The site on this target, a death-on-curing family protein from Gammaproteobacteria, mixes charged and hydrophobic side chains across helix, strand and loop. A binder must fit that uneven surface while compensating the polar groups it strips of water. Here the binder is a nanobody, numbered sequentially along its chain, as is the target. Nothing is measured experimentally: all structures and binding effects are computational predictions.

Target sequence: MDMRKIKMLTIEEVIKIHDDILNNSGGLAGLSLYKSLEAALNRAENYSFYEEVNDLFEIASIYCIAIAQGHLFNDGNKRTAFSVMYNFLEINGYELEAKSKIIVDVMLKVAEKKLTKKELSKWIKENVLTKIIRKQIIQ

Starting nanobody: QVQLVESGGGLVQPGGRLRLSCAASGFTSDINIMQWYRQSPGTERELVAAINPFNGRADYGDSVKGRFTISRDNAKTTVYLEMNSLKPEDTATYYCSADAGSRQYWGRGTQVTVSS

This is the structural model for those sequences.
């Protein structure tokens, strides 16, 4: 039995994810938004640490919820929350695949507090595939 | 006590087929992904196939795609690897693996030898 090392996204990586979303949507992030993202990430990390959460998919859910339900309340929150969750899973060896319509519905429920951490974690588990390392190096 | 027990290995001629089984028991957390790895002496352990027990979606290494099929039983506690069109380069110890919680669990392995 081997303990998996869970890889964490840095704040810089999260900011880049959000900026890419805004660029595709025609906007620019302000300084206060970056601080709000950092605060949401810190809350998620503190929760995971103090509650001793060691389930990868539950950690992914915690980050997603923290960003989607943060006090940002703009069009970018749901997309950023999903993308951060997606990238967190990917760097940990899992590819999340679902139809776009289902993703939108799930993220709306998350933002509206109609989907618990456990329910989101279950949905993630039902929709991931482990990656197989191919000749194309994924670094 | 968590256990993964592989079976079904053996000696087979090139072009032959084998079916490996892996029985999982003793897990208190949901098994998130089940996998088959293989290793030949002097090489790194290679991921061969993986299956998501919740939706049955599978993925395969390039060297076995089209020849091997991973599947699972309805109880989600046993996985299989159907190996067809076996080649000498498929000779290896095959290991079952399961991701549950933040941990990865391993079986002891079963030997597959493809030789004339």
């Amino acid at each position: 039995m081997d303990m998996r090392k869970i890889k964490m996204l840095t704040i810089e990586e999260v900011i880049k994810i959000h900026d890419d979303i805004l660029n595709n949507s025609g906007g620019l992030a302000g300084l206060s938004l970056y601080k709000s993202l950092e605060a949401a990430l810190n809350r998620a990390e503190n929760y995971s640490f103090y509650e001793e959460v060691n389930d990868l998919f539950e950690i992914a859910s915690i980050y997603c919820i923290a960003i989607a339900q943060g006090h940002l309340f703009n069009d970018g929150n749901k997309r950023t929350a999903f993308s951060v969750m997606y990238n967190f899973l990917e760097i940990n060896g899992y590819e999340l695949e679902a139809k776009s319509k289902i993703i939108v519905d799930v993220m709306l429920k998350v933002a509206e507090k109609k989907l618990t951490k456990k329910e989101l974690s279950k949905w993630i588990k039902e929709n991931v595939l482990t990656k197989i390392i191919r000749k194309q190096i994924i670094q | 006590q968590v256990q993964l027990v592989e079976s079904g290995g053996g000696l087979v001629q090139p072009g032959g087929r084998l079916r490996l089984s892996c029985a999982a028991s003793g897990f208190t957390s949901d098994i998130n992904i089940m996998q088959w790895y293989r290793q030949s002496p002097g090489t790194e352990r290679e991921l061969v196939a993986a299956i998501n027990p919740f939706n049955g979606r599978a993925d395969y290494g390039d060297s076995v795609k089209g020849r091997f099929t991973i599947s699972r039983d309805n109880a989600k506690t046993t996985v299989y690897l159907e190996m067809n069109s076996l080649k000498p380069e498929d000779t290896a110890t095959y290991y079952c693996s399961a991701d549950a919680g933040s941990r990865q669990y391993w079986g002891r392995g079963t030997q597959v030898t493809v030789s004339s």

At the start, the binder's CDR3 lies against the target's N-terminal residues M1 to R4, while CDR2 meets target residues K125 to I132. Each variant makes one swap in the incumbent, the best design so far, and is compared with it.

## A58→W in CDR2

Should the A58→W variant bind worse than the incumbent? Yes, it is predicted to be worse. The binder's A58 only grazes target L129, and with tryptophan there the complex cannot be modelled reliably. The large, rigid ring may be hard to accommodate.

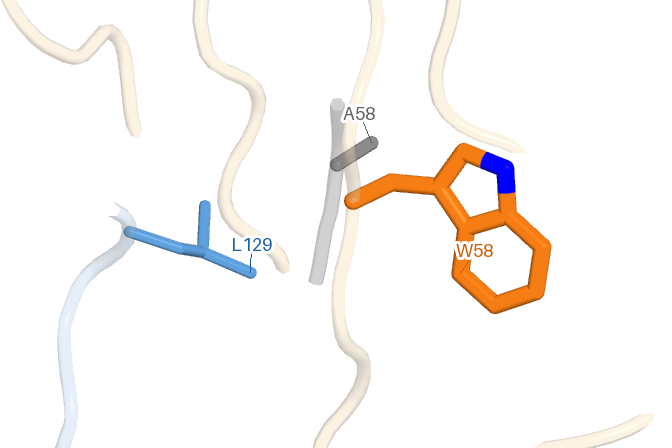
A58→W near target L129, with the old side chain in gray, the new one in orange and target residues in blue. The close-ups each come from a single predicted structure, whose polar contacts are dashed; the text follows the consensus of the predictions, so the two can differ.

## Q104→E in CDR3

Could Q104→E weaken the interaction? Yes, the predicted weakening is large. The binder's Q104 makes a backbone-to-backbone hydrogen bond with target D2 and rests against target R4, whereas the variant finds no dependable pose. Glutamate has nearly the same shape, so its charge is the likely trouble, perhaps through repulsion from D2.

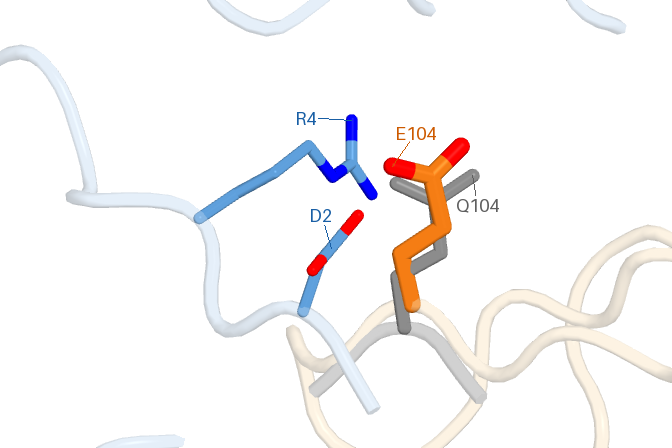
Q104→E with target D2 and R4.

## D99→Q in CDR3

How does D99→Q stack up against the incumbent? It falls behind in predicted binding. The binder's D99 forms a salt bridge with target R4, which neutral glutamine cannot reproduce. Losing that charge pair is a plausible cause, although the variant's placement is too uncertain to inspect.

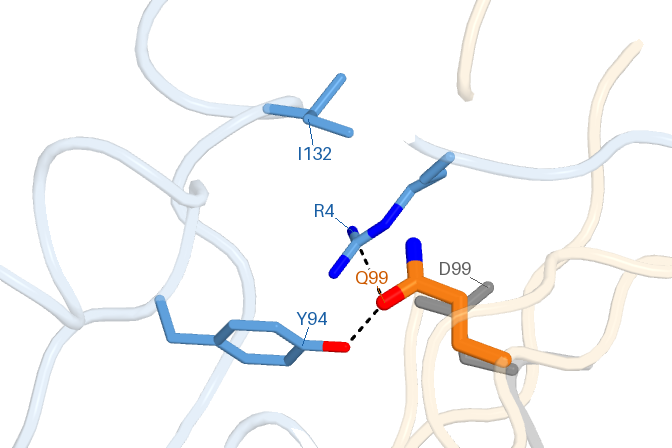
D99→Q with target R4, Y94 and I132.

## A50→T in CDR2

Is A50→T predicted to be the better binder? Yes, and it becomes the incumbent. The binder's A50 simply sits against target T130; threonine keeps that contact, hydrogen-bonds to T130 and reaches target L129. Nearby, binder Q35 gains a hydrogen bond to T130, and binder I33 shifts its packing from T130 to L129. A small side chain bearing both a hydroxyl and a methyl seems well matched to this partly polar strand.

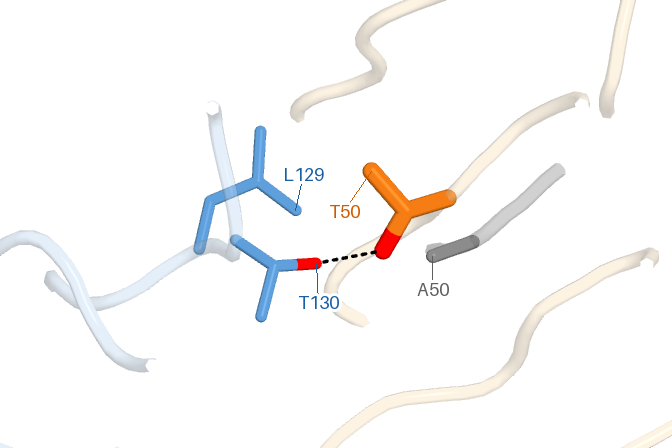
A50→T with target L129 and T130.

## D99→G in CDR3

Should we expect D99→G to bind worse than the new incumbent? Yes, far worse. The binder's D99 now hydrogen-bonds to target Y94 as well as pairing with target R4. Glycine can do neither, may loosen the loop, and yields no trustworthy pose. Together with the glutamine result, this suggests that the carboxylate matters.

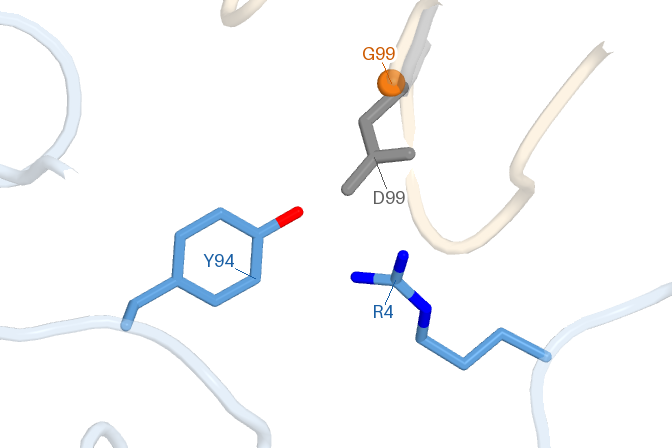
D99→G, laid onto the earlier design's pose, with target R4 and Y94.

## Q35→Y in CDR1

Might Q35→Y weaken binding? Yes, the prediction is that it does. Like the binder's Q35, tyrosine hydrogen-bonds to target T130, and it adds packing there, but binder T50 loses its own bond to T130. The ring may disturb its neighbor, showing how one residue can gain contact while the design loses ground.

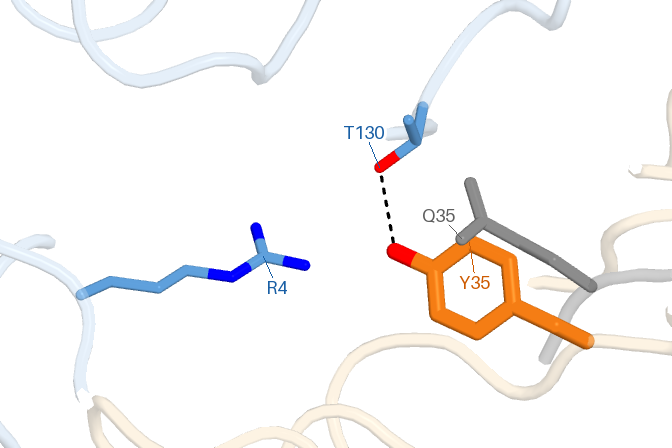
Q35→Y with target R4 and T130.

## S102→R in CDR3

Where does S102→R stand against the incumbent? It comes out ahead in predicted binding and is carried forward. The binder's S102 pairs backbone to backbone with target R4 and hydrogen-bonds to the backbone of target N54. Arginine keeps the pairing, trades the N54 bond for another to R4's backbone, and lies against target I6 and N54. Its length probably helps it cover surface that serine cannot reach.

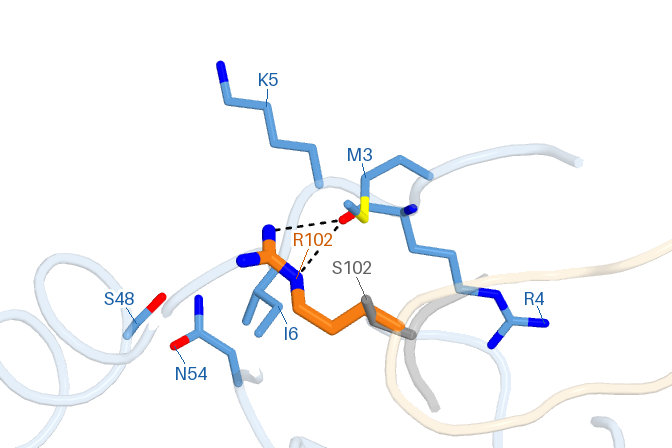
S102→R with target residues including R4, I6 and N54.

## A58→M in CDR2

Is A58→M predicted to bind better? No, it is comparable, so the incumbent stays. Methionine, like alanine, only brushes target L129. Elsewhere, binder I33 and G101 gain contacts with target V128 and Y94 respectively, while binder N32 leaves target F57 and binder R102 loses its added bond to target R4. A flexible chain seems tolerated where tryptophan is not, but brings no net benefit.

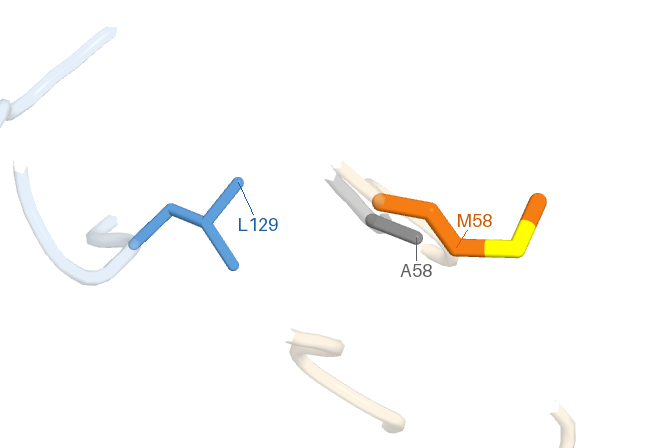
A58→M near target L129.

## F54→L in CDR2

Should the F54→L variant bind less well? Yes, it is modelled as worse. The binder's F54 covers target K125 and E126, while leucine reaches only K125. Binder T50 also loses its bond to target T130, and binder D59 loses its contacts with target I132 and R134. A broad ring lying on these helix residues may help seat the whole of CDR2.

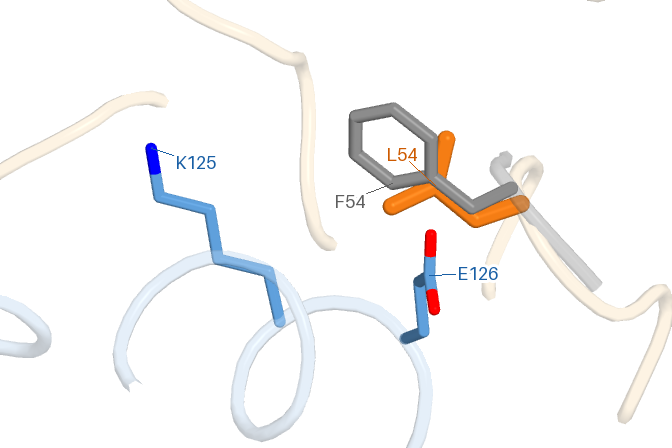
F54→L with target K125 and E126.

## N55→T in CDR2

Could N55→T loosen the interaction? Yes, weaker binding is expected. The binder's N55 hydrogen-bonds to the backbone of target E126, a residue threonine hardly reaches, and binder R102 again loses its added bond to target R4. Threonine is polar too, but its hydroxyl sits closer to the main chain and probably cannot stand in for the amide.

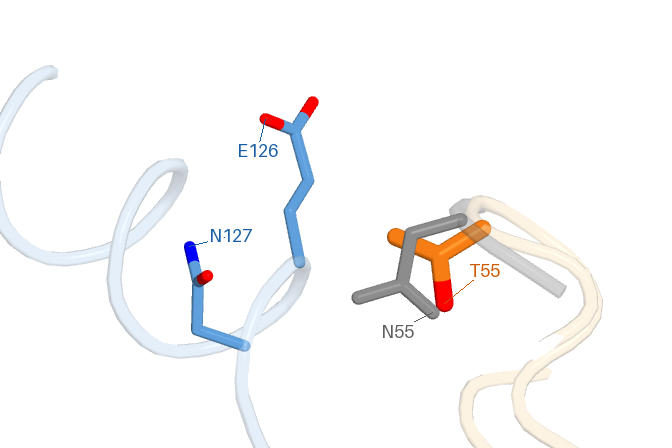
N55→T with target E126 and N127.

## R57→E in CDR2

How does R57→E compare with the incumbent? It is far behind in predicted binding. The binder's R57 lies along target E97 and hydrogen-bonds to its backbone; glutamate merely skims target L129. Binder T50 and R102 also lose hydrogen bonds to target T130 and R4. The swap removes a long, positive hydrogen-bond donor beside an acidic residue, which likely explains the loss.

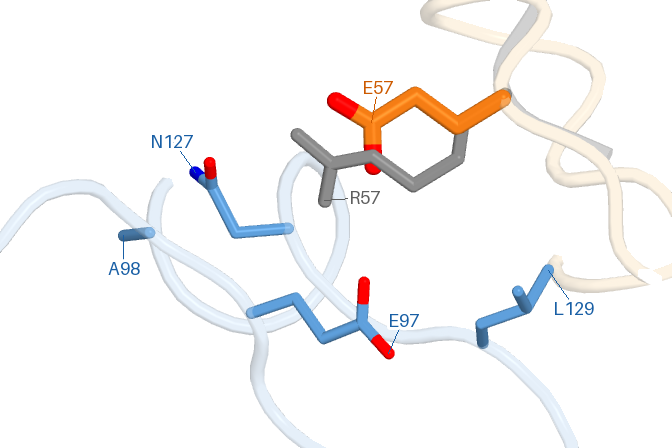
R57→E with target residues including E97 and L129.

## D59→F in CDR2

Is D59→F the better binder in the predictions? No, it is much worse. The binder's D59 touches target I132 and forms a salt bridge with target R134. Phenylalanine might suit I132, but no convincing complex emerges. The lost charge, the added bulk or both could be responsible.

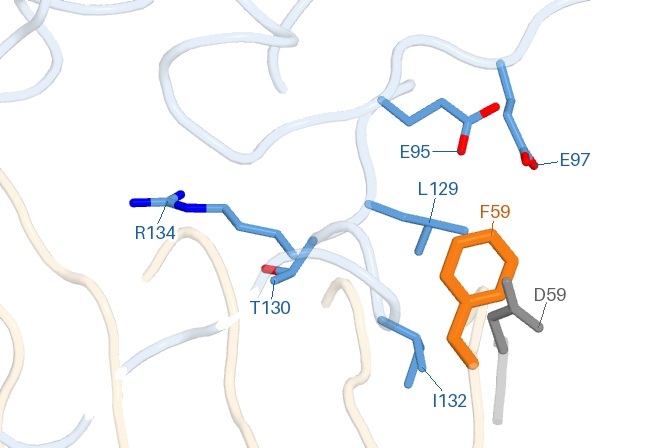
D59→F with target residues including I132 and R134.

## R57→I in CDR2

Should R57→I bind worse than the incumbent? Yes, by a wide predicted margin, and its pose is unresolved. Isoleucine's side chain cannot supply the hydrogen bond that binder R57 gives to the backbone of target E97. Since this swap adds no negative charge, repulsion alone cannot account for the position's sensitivity.

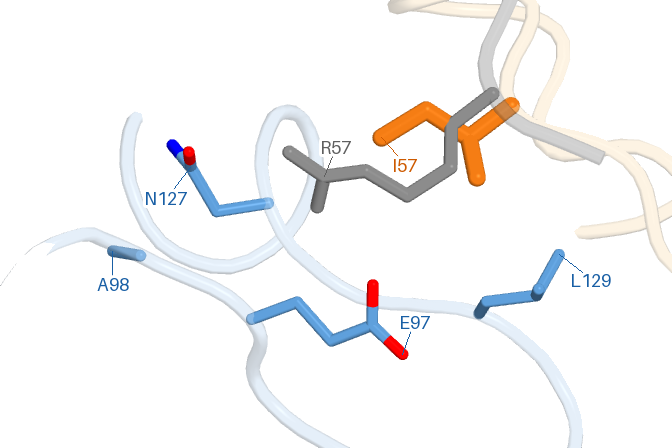
R57→I with target residues including E97 and L129.

## R103→T in CDR3

Could R103→T weaken the interaction? That is unlikely: predicted binding stays similar, and the incumbent is kept. The binder's R103 rests on target M1 and M3, and threonine retains only M1. The M3 contact from this position apparently contributes little.

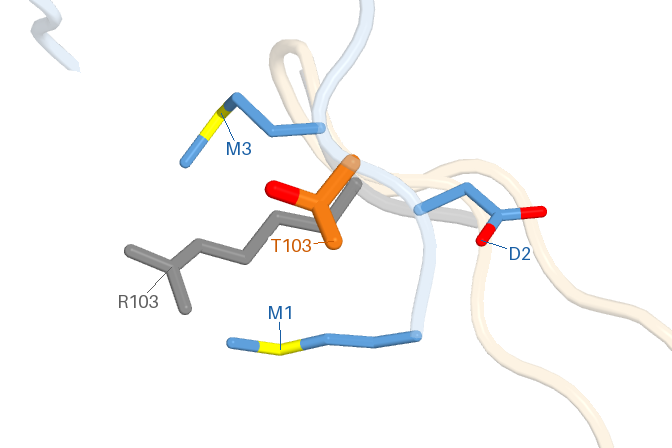
R103→T with target M1, D2 and M3.

## R57→Y in CDR2

How does R57→Y fare against the incumbent? It trails far behind in the prediction, with no reliable pose to replace binder R57's contacts with target E97. Tyrosine is large and can donate a hydrogen bond, but it is rigid and neutral. All three replacements suggest a need for arginine's combination of reach, flexibility and positive charge.

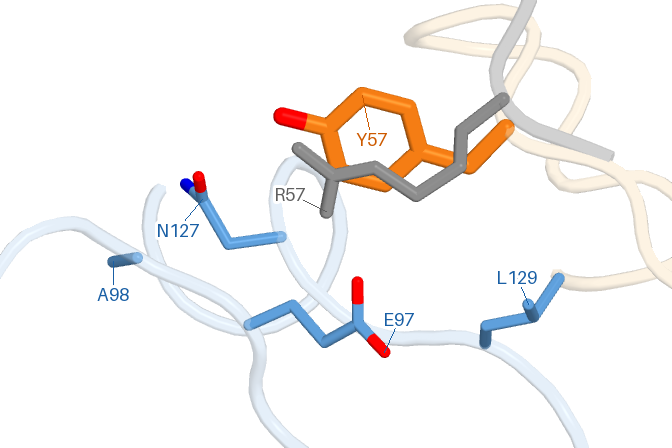
R57→Y with target residues including E97 and L129.

## I33→N in CDR1

Is I33→N predicted to improve binding? Yes, and it takes over as the incumbent. The binder's I33 sits against target Y94 and L129. Asparagine keeps that packing and adds hydrogen bonds to target T130 and to the backbone of V128 and T130, while binder N32 gains a bond to Y94. An amide both donates and accepts, so it probably satisfies strand groups that isoleucine can only cover.

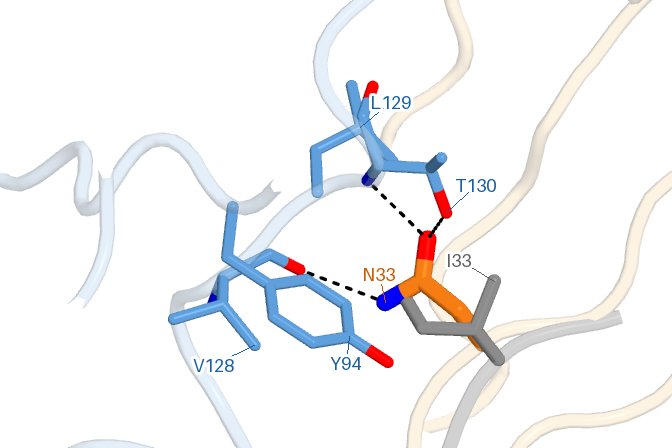
I33→N with target Y94, V128, L129 and T130.

## R103→S in CDR3

Should R103→S bind worse than the new incumbent? No, it is computed to be about the same, and is not adopted. Serine, like threonine, keeps the contact with target M1 and gives up M3. Neither length nor charge seems necessary at this binder position.

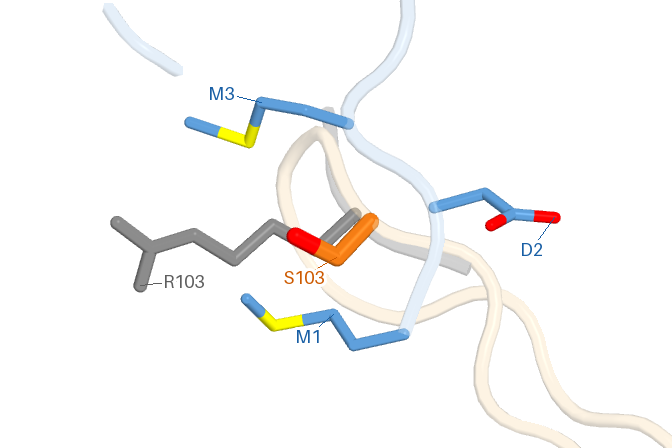
R103→S with target M1, D2 and M3.

## I51→V in CDR2

Might I51→V weaken binding? Probably not: the prediction is similar, and the incumbent stands. Both binder side chains have only glancing contact with target L129, so trimming one carbon changes little at the interface.

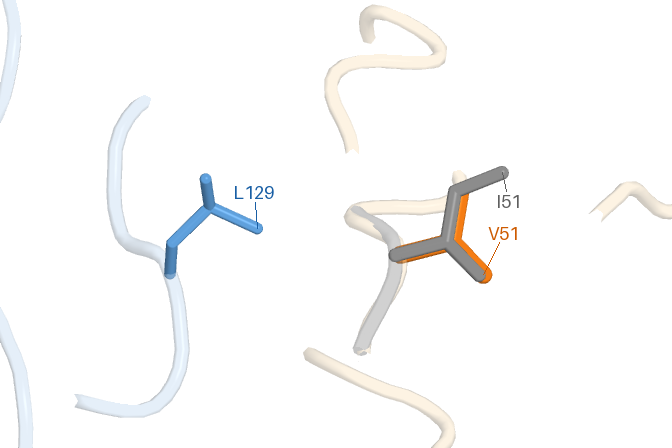
I51→V near target L129.

## What the target wants

The best design carries A50→T/S102→R/I33→N. Its predicted binding is far better than the start's, although the modelled interface is only moderately certain.

Final nanobody: QVQLVESGGGLVQPGGRLRLSCAASGFTSDINNMQWYRQSPGTERELVATINPFNGRADYGDSVKGRFTISRDNAKTTVYLEMNSLKPEDTATYYCSADAGRRQYWGRGTQVTVSS

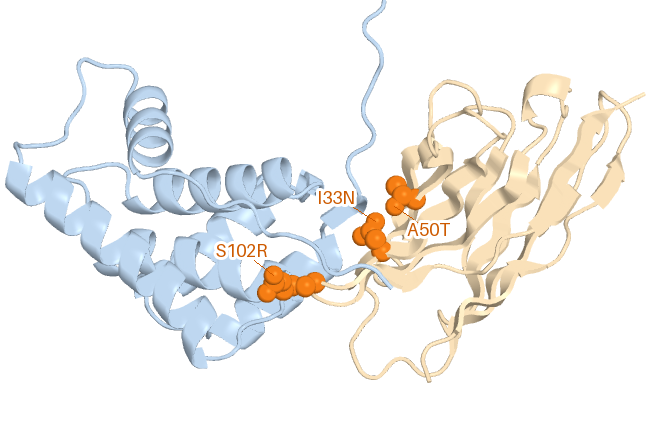
The final complex, with the target in pale blue, the binder in pale orange and side chains that differ from the start as orange spheres.

Along the target strand from V128 to T130, the predictions favor compact polar side chains that both pack and hydrogen-bond: binder N33 and T50, supported by Q35. At the adjoining helix, they favor an aromatic ring at binder 54 over target K125 and E126, and an amide at binder 55 to meet the backbone.

They also favor complementary charges, with binder R57 at target E97, binder D59 at target R134 and binder D99 at target R4. Against the target's N-terminal segment, binder R102 supplies length and backbone bonding, while neutral Q104 pairs with the backbone of target D2.

Binder positions 103 and 51 tolerate the smaller residues tried, and 58 accepts methionine, all without predicted gain. The changes to avoid are giving up those charge pairs, placing an acid at binder 104, shrinking 54 or 55, and introducing bulky rings at 35, 58 or 59.